Researcher: The target is an HPr domain-containing protein from Thermoactinomycetaceae: MPVRKKRNFTIRAKPSLREVTQFVETARRYSSHIMVCHGKITANSKGLLGLVSLFVGVESGDQLVLTAAGPDAEQALKQLSDFFHNIPIYEGTSLEASVQNEQTSR

The starting binder is an antibody Fv: VH: EVQLVESGGGLVQPGGSLRLSCAASGFTFISYTMHWVRQAPGKGLEWVAGIISIVGFAYYADSVKGRFTISADTSKNTAYLQMNSLRAEDTAVYYCARENDDESDTFDYWGQGTLVTVSS VL: DIQMTQSPSSLSASVGDRVTITCRASQDIRKYLAWYQQKPGKAPKLLISWASSLQSGVPSRFSGSGSGTDFTLTISSLQPEDFATYYCQQNLRIKVTFGQGTKVEIK

Predicted starting complex, target first:
């Protein structure tokens, strides 16, 4: 079993549903098994519904963890964590305003 | 058990409007992504639109964007397709389909289809 | 957009024949490929997900293979109920696309 790699980060703004969609489609190009973790809630980065449900409970300033295991894990973590650093913070918009919340039950 | 029943098809003139319904039963509707797929007579399958029911996020094929609106009423377990500015090339059988709730994102259940004919 | 091209567009075969249908994606979709069967006047039915995973209740004579851009559906011994049109679908993108279909007819 290859060593699981991880990257911690603080989310600057809640991603929009379009941004979550783009994240999923990017993740699907990597062969590694990639998970997004928010506290005790974990979602597969390649499953749109699960990831949308995870982000319902995410607020600006929260800690998230990406984990990846597989042959392209480092490349995947770099690309996907850079995705979160590129989420814009719009003038006059609160940091939590970019993604509509929904239920997180799984 | 899982059932999807389309309705609302019919004959309409070019430039007209029509609203399709997909009544769902046998599963927790809000937990699924719903789709419309059409098939012109003698032609193949063409994806039209999808909606993530729990948040109402809708997305569309380029061929219908700006003219069609997918929506869902979770209290009625029903998805809708509002079709405006209809053209002859929109003539097709319209299917609703449920996206599997696993990461494969395949369409595991389909309705019987409803025919839309756009003709003068 | 990701275009899916099936080959052949149609074929004629006899009961018991081995049938092979191919599907090519315009870009690498890894294993995000499904196969559907459609009989005249009926809705499509999902056969295979993840390029090679058989859906529950699908006969084992159906198999899928491939990854990246080139994919194959194989029917090892064609049965009378297998005369239908077959579609591939990419689902790497949430805006899914289908191949144009392959009609399998009685010889």
């Amino acid at each position: 079993m290859p060593v699981r790699k991880k990257r911690n980060f603080t989310i600057r703004a809640k991603p929009s549903l379009r941004e979550v969609t783009q994240f999923v489609e990017t993740a699907r190009r990597y062969s590694s098994h990639i998970m997004v973790c928010h506290g005790k809630i974990t979602a597969n980065s390649k499953g749109l519904l699960g990831l949308v449900s995870l982000f319902v409970g995410v607020e600006s300033g929260d800690q998230l963890v990406l984990t990846a295991a597989g042959p392209d894990a480092e490349q995947a973590l770099k690309q996907l964590s850079d995705f979160f650093h590129n989420i814009p913070i719009y003038e006059g918009t609160s940091l939590e305003a970019s993604v509509q919340n929904e239920q997180t039950s799984r | 058990e899982v059932q999807l029943v389309e309705s609302g098809g019919g004959l309409v003139q070019p430039g007209g409007s029509l609203r399709l319904s997909c009544a769902a039963s046998g599963f927790t509707f809000i937990s699924y992504t719903m789709h419309w797929v059409r098939q012109a007579p003698g032609k193949g399958l063409e994806w039209v639109a999808g909606i993530i029911s729990i948040v109402g996020f809708a997305y569309y094929a380029d061929s219908v964007k700006g003219r069609f609106t997918i929506s869902a009423d979770t209290s009625k377990n029903t998805a809708y397709l509002q079709m405006n500015s209809l053209r002859a090339e929109d003539t097709a059988v319209y299917y609703c389909a449920r996206e599997n709730d696993d990461e494969s994102d395949t369409f595991d259940y389909w309705g019987q289809g409803t025919l839309v004919t756009v003709s003068s | 957009d990701i275009q899916m091209t099936q080959s052949p567009s149609s074929l004629s075969a006899s009961v018991g024949d081995r049938v092979t249908i191919t599907c090519r994606a315009s870009q690498d979709i890894r294993k995000y490929l499904a196969w559907y069967q459609q009989k005249p006047g009926k809705a499509p039915k999902l056969l295979i997900s993840w390029a090679s995973s058989l859906q529950s209740g699908v006969p084992s004579r159906f198999s899928g293979s491939g990854s990246g851009t080139d994919f194959t559906l194989t029917i090892s011994s064609l049965q009378p109920e297998d005369f239908a049109t077959y579609y591939c679908q990419q689902n790497l993108r949430i805006k899914v696309t289908f191949g144009q279909g392959t009609k399998v007819e009685i010889k």

Where do they meet?

Modeller: Mainly on the target's helices, at a hydrophobic patch including Leu17, Leu48, Leu49 and Val52 and a polar stretch including Glu25, Arg28 and Arg29. H: and L: mark the binder's heavy and light chains, each numbered sequentially, and unprefixed residues are the target's. Every structure here is modelled, and every verdict on binding is a prediction from it, not a measurement.

Researcher: The first trial combines H:Glu103Asp in CDR-H3 with L:Arg30Phe in CDR-L1. How does it fare?

Modeller: It is predicted to weaken binding. Originally, H:Glu103 hydrogen-bonds to Asn44, and L:Arg30 to the backbone of Arg28 and Tyr30. Aspartate has less reach and phenylalanine cannot donate those bonds, but the variant has no reliable pose to check either idea against.

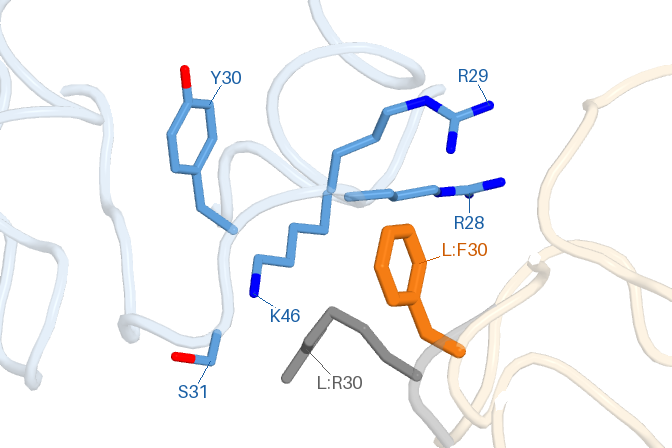
L:Arg30Phe beside target Arg28, Arg29 and Tyr30, with the old side chain gray, the new one orange and the target blue. Only one of the repeated predictions is pictured each time, with dashes for its possible hydrogen bonds; the description keeps to bonds found in a majority of the models.

Researcher: What about H:Phe57Trp with L:Asp28Tyr?

Modeller: A predicted loss. H:Phe57, in CDR-H2, rests on Leu17, while L:Asp28 makes a backbone hydrogen bond to Arg29. Both positions grow bulkier and one loses a negative charge, but the placement becomes too uncertain to say which matters.

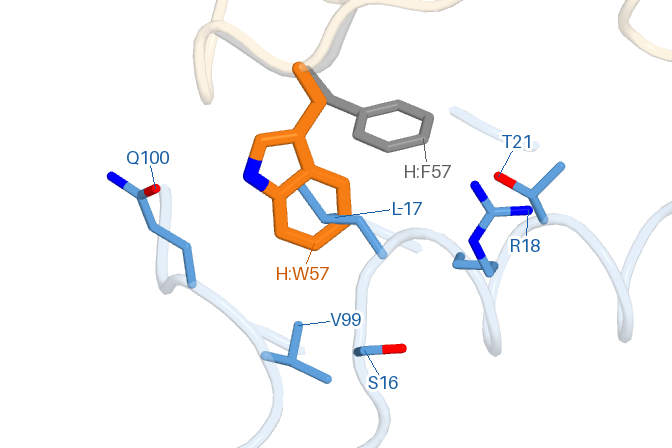
H:Phe57Trp laid onto the earlier pose, near target Leu17, Arg18 and Thr21.

Researcher: And H:Ile54Gln with L:Ile94Tyr?

Modeller: That is expected to reduce affinity sharply, and no dependable pose emerges. H:Ile54 only grazes Leu49, whereas L:Ile94, in CDR-L3, sits against Thr21 and Leu48 and bonds to Glu25 through its backbone. A ring may be too large there.

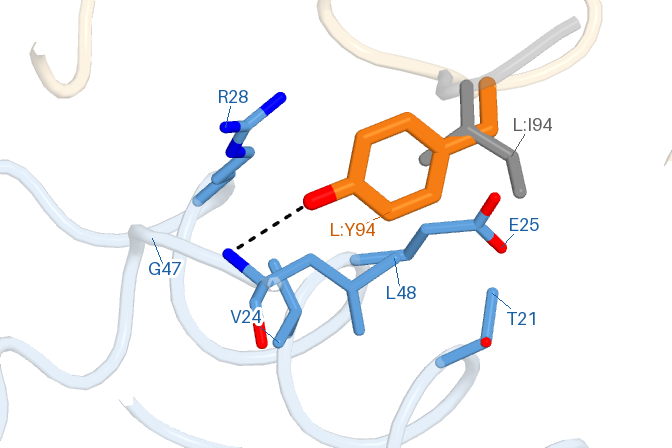
L:Ile94Tyr near target Thr21, Glu25 and Leu48.

Researcher: How about H:Glu103Asn with L:Arg30Tyr?

Modeller: A much poorer predicted binder, with no trustworthy placement. The bond to Asn44 and the arginine's bonds to the target backbone are again at stake. Shortening one side chain and making the other aromatic seems unsuitable even when both can hydrogen-bond.

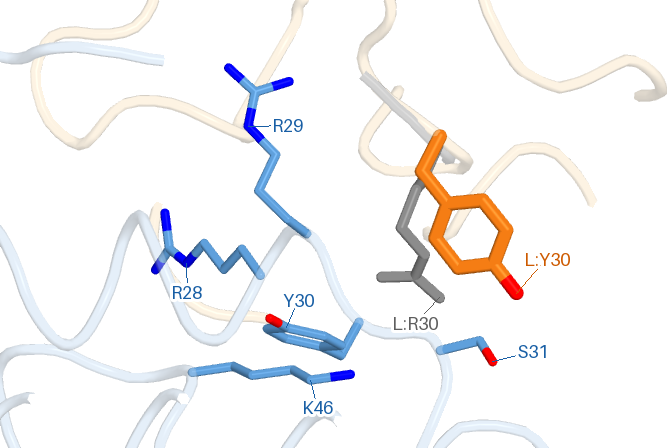
L:Arg30Tyr beside target Arg28, Arg29 and Tyr30.

Researcher: Next comes H:Ser31Arg, in CDR-H1, with L:Ile94Trp.

Modeller: The pair is predicted to be very harmful. H:Ser31 hardly reaches Leu49, so I suspect the even larger ring at L:94, between Thr21 and Leu48. Without a settled pose, that remains an inference.

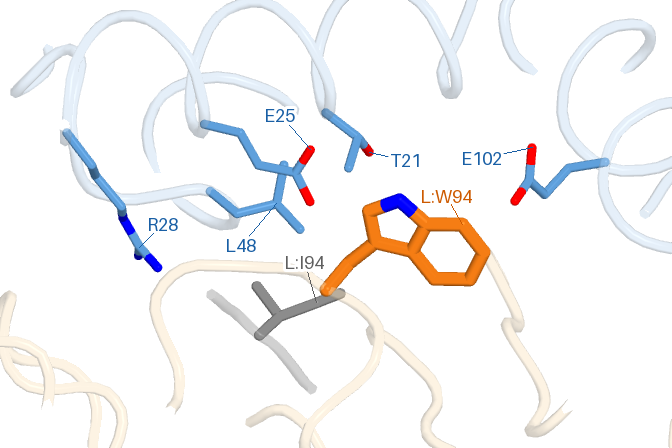
L:Ile94Trp near target Thr21, Glu25 and Leu48.

Researcher: What happens with H:Ser31Leu and L:Leu92Tyr?

Modeller: A large predicted loss. H:Ser31 contributes little contact, while L:Leu92 lies against Arg29 and bonds to Arg28 through its backbone. The variant cannot be placed with confidence, so the contacts offer no explanation.

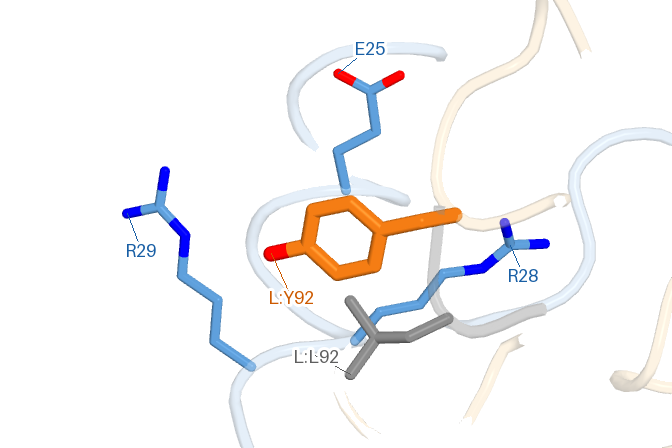
L:Leu92Tyr near target Glu25, Arg28 and Arg29.

Researcher: And H:Thr33Ile with H:Phe57Trp?

Modeller: This is predicted to strengthen binding greatly, and it becomes the incumbent. H:Thr33, in CDR-H1, has no lasting contact, but isoleucine packs against Leu48. H:Trp57 keeps Leu17 and adds Ser16 and Val52. The pose shifts, and L:Ile94 gains packing against Glu25. Fuller nonpolar coverage of the hydrophobic patch is a plausible reason. Tryptophan also appears in the second trial, so its value may depend on the accompanying replacement.

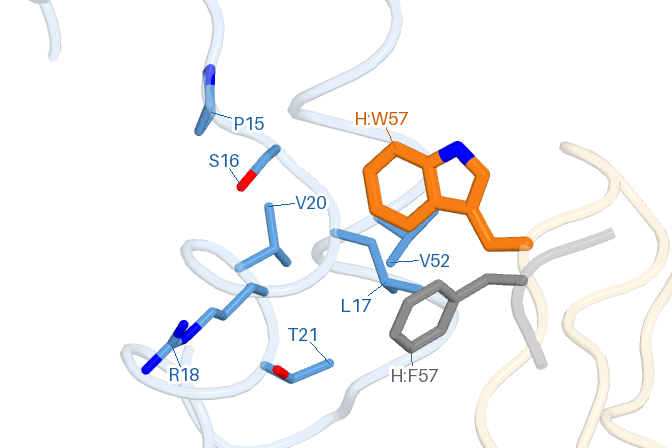
H:Phe57Trp near target Ser16, Leu17 and Val52.

Researcher: From that incumbent, what do H:Ala58Met and L:Ile94Leu do?

Modeller: They are expected to reduce affinity markedly, leaving the pose unresolved. H:Ala58 just brushes Leu17, while L:Ile94 fits against Thr21, Glu25 and Leu48. Leucine is the same size but branches farther from the backbone, so shape may matter, unless the methionine is responsible.

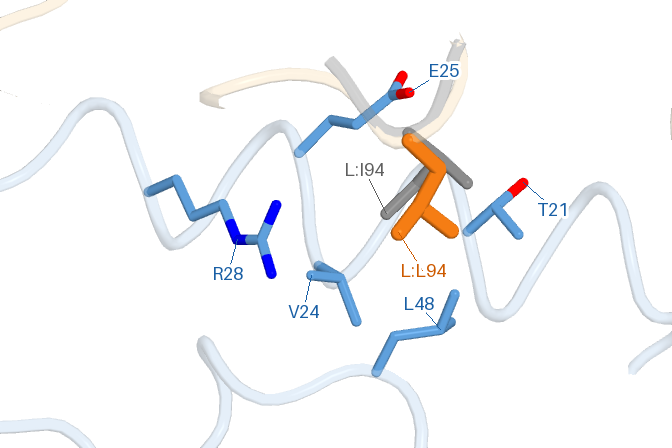
L:Ile94Leu laid onto the earlier pose, near target Thr21, Glu25 and Leu48.

Researcher: How does H:Ile33Val with L:Tyr32Ser compare?

Modeller: It is a far poorer predicted binder. Both replacements trim packing side chains, H:Ile33 on Leu48 and L:Tyr32 on Arg28. Lost surface contact could explain it, though no convincing pose is available.

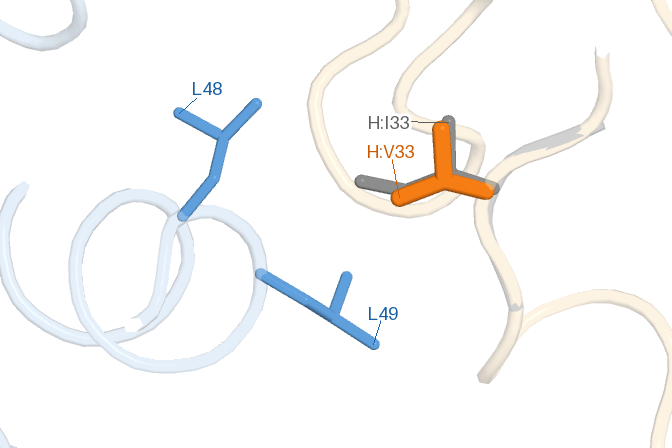
H:Ile33Val laid onto the earlier pose, near target Leu48 and Leu49.

Researcher: What of H:Trp57Phe with L:Leu92Phe?

Modeller: A predicted gain, giving a new incumbent that keeps H:Ile33. The restored H:Phe57 trades Ser16 and Val52 for Arg18 and Thr21, retaining Leu17. L:Phe92 packs on Arg28 and Arg29 as leucine does, but lacks the backbone bond to Arg28. The pose shifts, and L:Gln27 and L:Asp28 lose their bonds to Arg29. A flat ring may suit those arginines, although the contacts do not clearly explain the gain.

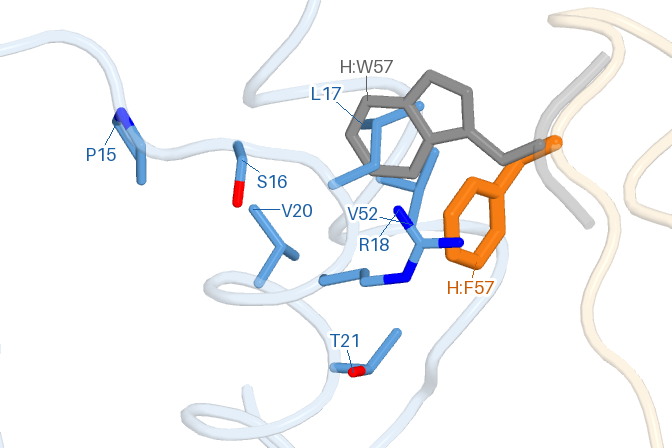
H:Trp57Phe near target Leu17, Arg18 and Thr21.

Researcher: Then H:Ile33Met with L:Arg93Met?

Modeller: That is predicted to weaken binding. H:Met33 preserves the packing on Leu48 and Leu49. L:Met93 still touches Glu25 but cannot make the salt bridge that arginine forms in the incumbent. H:Phe57 also loses Arg18, and H:Glu103 its bond to Asn44, so the missing charge is only one possible cause.

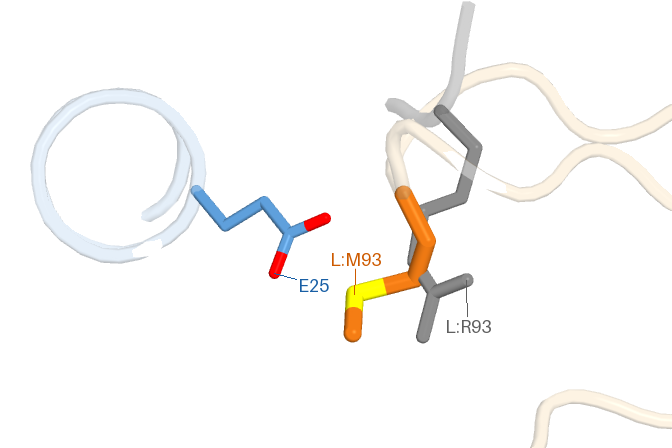
L:Arg93Met beside target Glu25.

Researcher: What about H:Ile54Ser with L:Arg30Tyr?

Modeller: The predicted loss is large. H:Ser54 skims Leu49 just as isoleucine does. L:Tyr30 keeps contact with Arg29 but gives up Ser31 and the bonds to the backbone of Arg28 and Tyr30, while H:Phe57 loses Arg18. Those bonds seem to outweigh any repulsion between L:Arg30 and nearby Lys46, which fits both earlier aromatic replacements there.

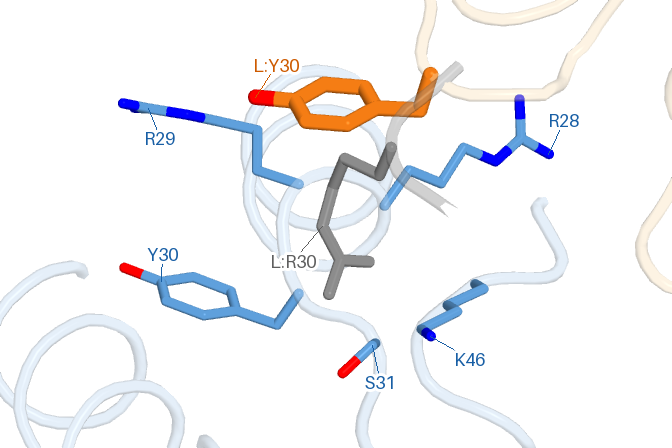
L:Arg30Tyr near target Arg28, Tyr30, Ser31 and Lys46.

Researcher: And H:Asp105Lys, in CDR-H3, with L:Phe92Val?

Modeller: They are predicted to be strongly harmful, with no credible pose. H:Asp105 forms a salt bridge with Arg28, which lysine would probably repel. Valine also offers Arg28 and Arg29 less surface than L:Phe92. Either could be responsible.

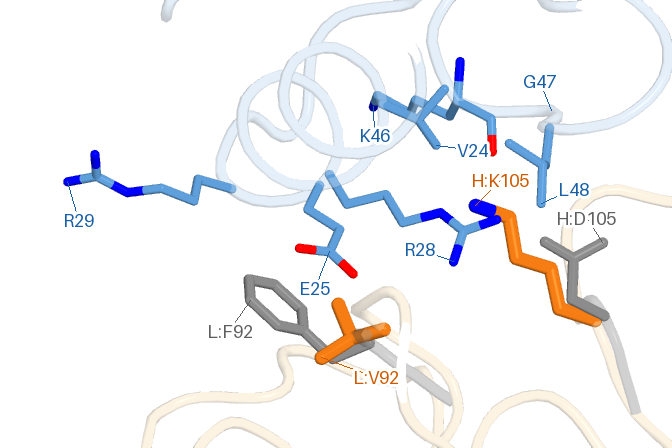
H:Asp105Lys and L:Phe92Val laid onto the earlier pose, near target Arg28 and Arg29.

Researcher: How do L:Tyr32Phe and L:Ile94Leu fare together?

Modeller: Affinity is expected to drop steeply, and the placement is unreliable. L:Tyr32, which lies on Arg28, loses only its hydroxyl. L:Ile94, against Glu25 and Leu48, changes only its branching. Leucine now features in two large predicted losses, though never alone.

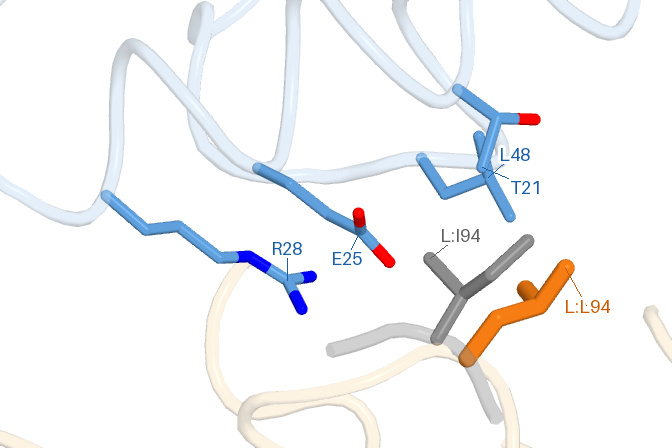
L:Ile94Leu near target Thr21, Glu25 and Leu48.

Researcher: What about H:Phe57Asn with L:Tyr32Phe?

Modeller: Binding is predicted to weaken greatly. Small, polar asparagine is unlikely to replace the ring's packing on Leu17, Arg18 and Thr21. The tyrosine hydroxyl near Arg28 may matter too, but there is no firm pose to show it.

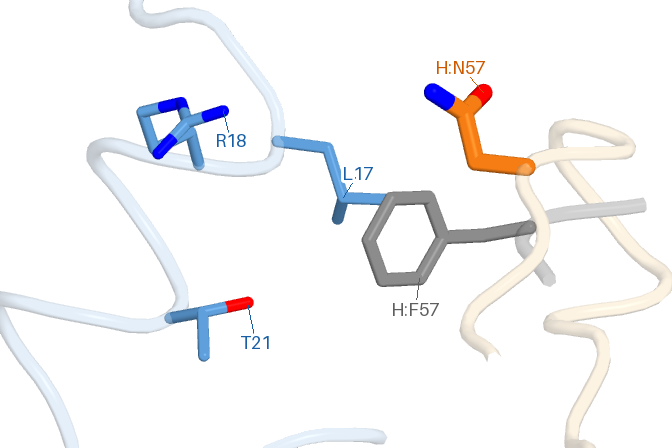
H:Phe57Asn near target Leu17, Arg18 and Thr21.

Researcher: And H:Ser31Glu with H:Glu103Arg?

Modeller: A poorer predicted binder. H:Glu31 remains marginal to Leu49, while H:Arg103 scarcely meets Asn44 and lacks glutamate's hydrogen bond. H:Phe57 loses Arg18 as well. A positive charge near Lys46 may add to the cost.

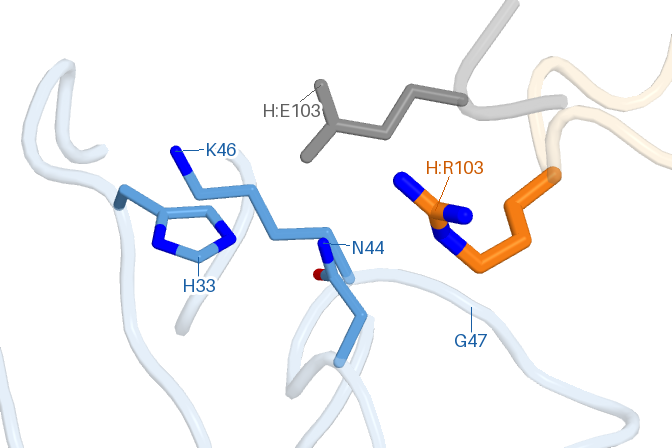
H:Glu103Arg near target Asn44 and Lys46.

Researcher: What do H:Asp105Pro and L:Ile94Val give?

Modeller: They are expected to enhance affinity, and both are carried forward. L:Val94 keeps the packing on Glu25 and Leu48 and the backbone bond to Glu25, and adds Thr21. Valine branches next to the backbone like isoleucine, but is smaller and may seat more easily. H:Pro105 gives up the salt bridge and only grazes Arg28, and H:Phe57 loses Arg18. Proline might stiffen its loop, but neither replacement can be credited alone.

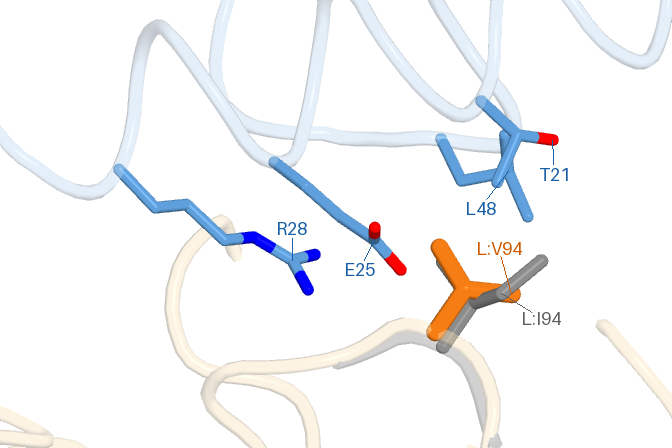
L:Ile94Val near target Thr21, Glu25 and Leu48, with the old binder laid onto the new pose.

Researcher: Which design is best overall?

Modeller: That one, carrying H:Thr33Ile, H:Asp105Pro, L:Leu92Phe and L:Ile94Val. It is a far better predicted binder than the start, with a confidently modelled interface: VH: EVQLVESGGGLVQPGGSLRLSCAASGFTFISYIMHWVRQAPGKGLEWVAGIISIVGFAYYADSVKGRFTISADTSKNTAYLQMNSLRAEDTAVYYCARENDDESPTFDYWGQGTLVTVSS VL: DIQMTQSPSSLSASVGDRVTITCRASQDIRKYLAWYQQKPGKAPKLLISWASSLQSGVPSRFSGSGSGTDFTLTISSLQPEDFATYYCQQNFRVKVTFGQGTKVEIK

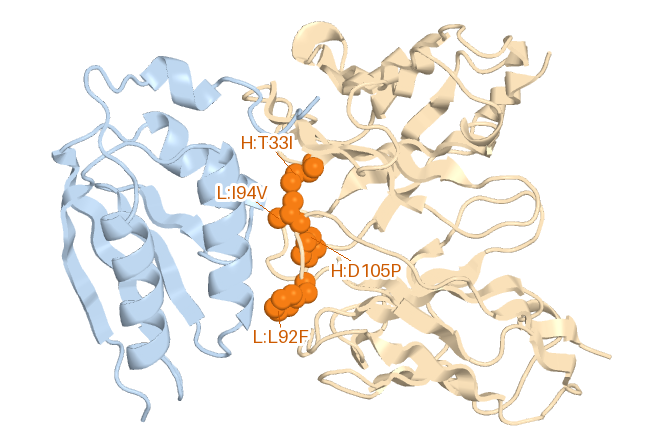
The final complex, with the target pale blue, the binder pale orange and side chains that differ from the start as orange spheres.

Researcher: So what does this target want from a binder?

Modeller: The predictions favor nonpolar coverage of its hydrophobic patch. H:Ile33 and H:Ile52 cover Leu48 and Leu49, with H:Tyr59 also on Leu48, H:Val55 on Val56 and an aromatic H:57 on Leu17. At L:94, they favor a compact, beta-branched side chain against Thr21, Glu25 and Leu48.

Around Arg28 and Arg29, they favor the rings of L:Tyr32 and L:Phe92, plus hydrogen bonds: L:Arg30 to the target backbone, and the backbones of L:Asn91 and, in the final model, L:Phe92 to Arg28. They also favor keeping L:Arg93 beside Glu25 and H:Glu103 within reach of Asn44. The salt bridge from H:105 appears dispensable.

The changes to avoid are rings at L:30, rings or leucine at L:94, smaller side chains at the other packing positions, and positive charges at H:103 or H:105. Since every trial pairs two replacements, each of these preferences is an inference.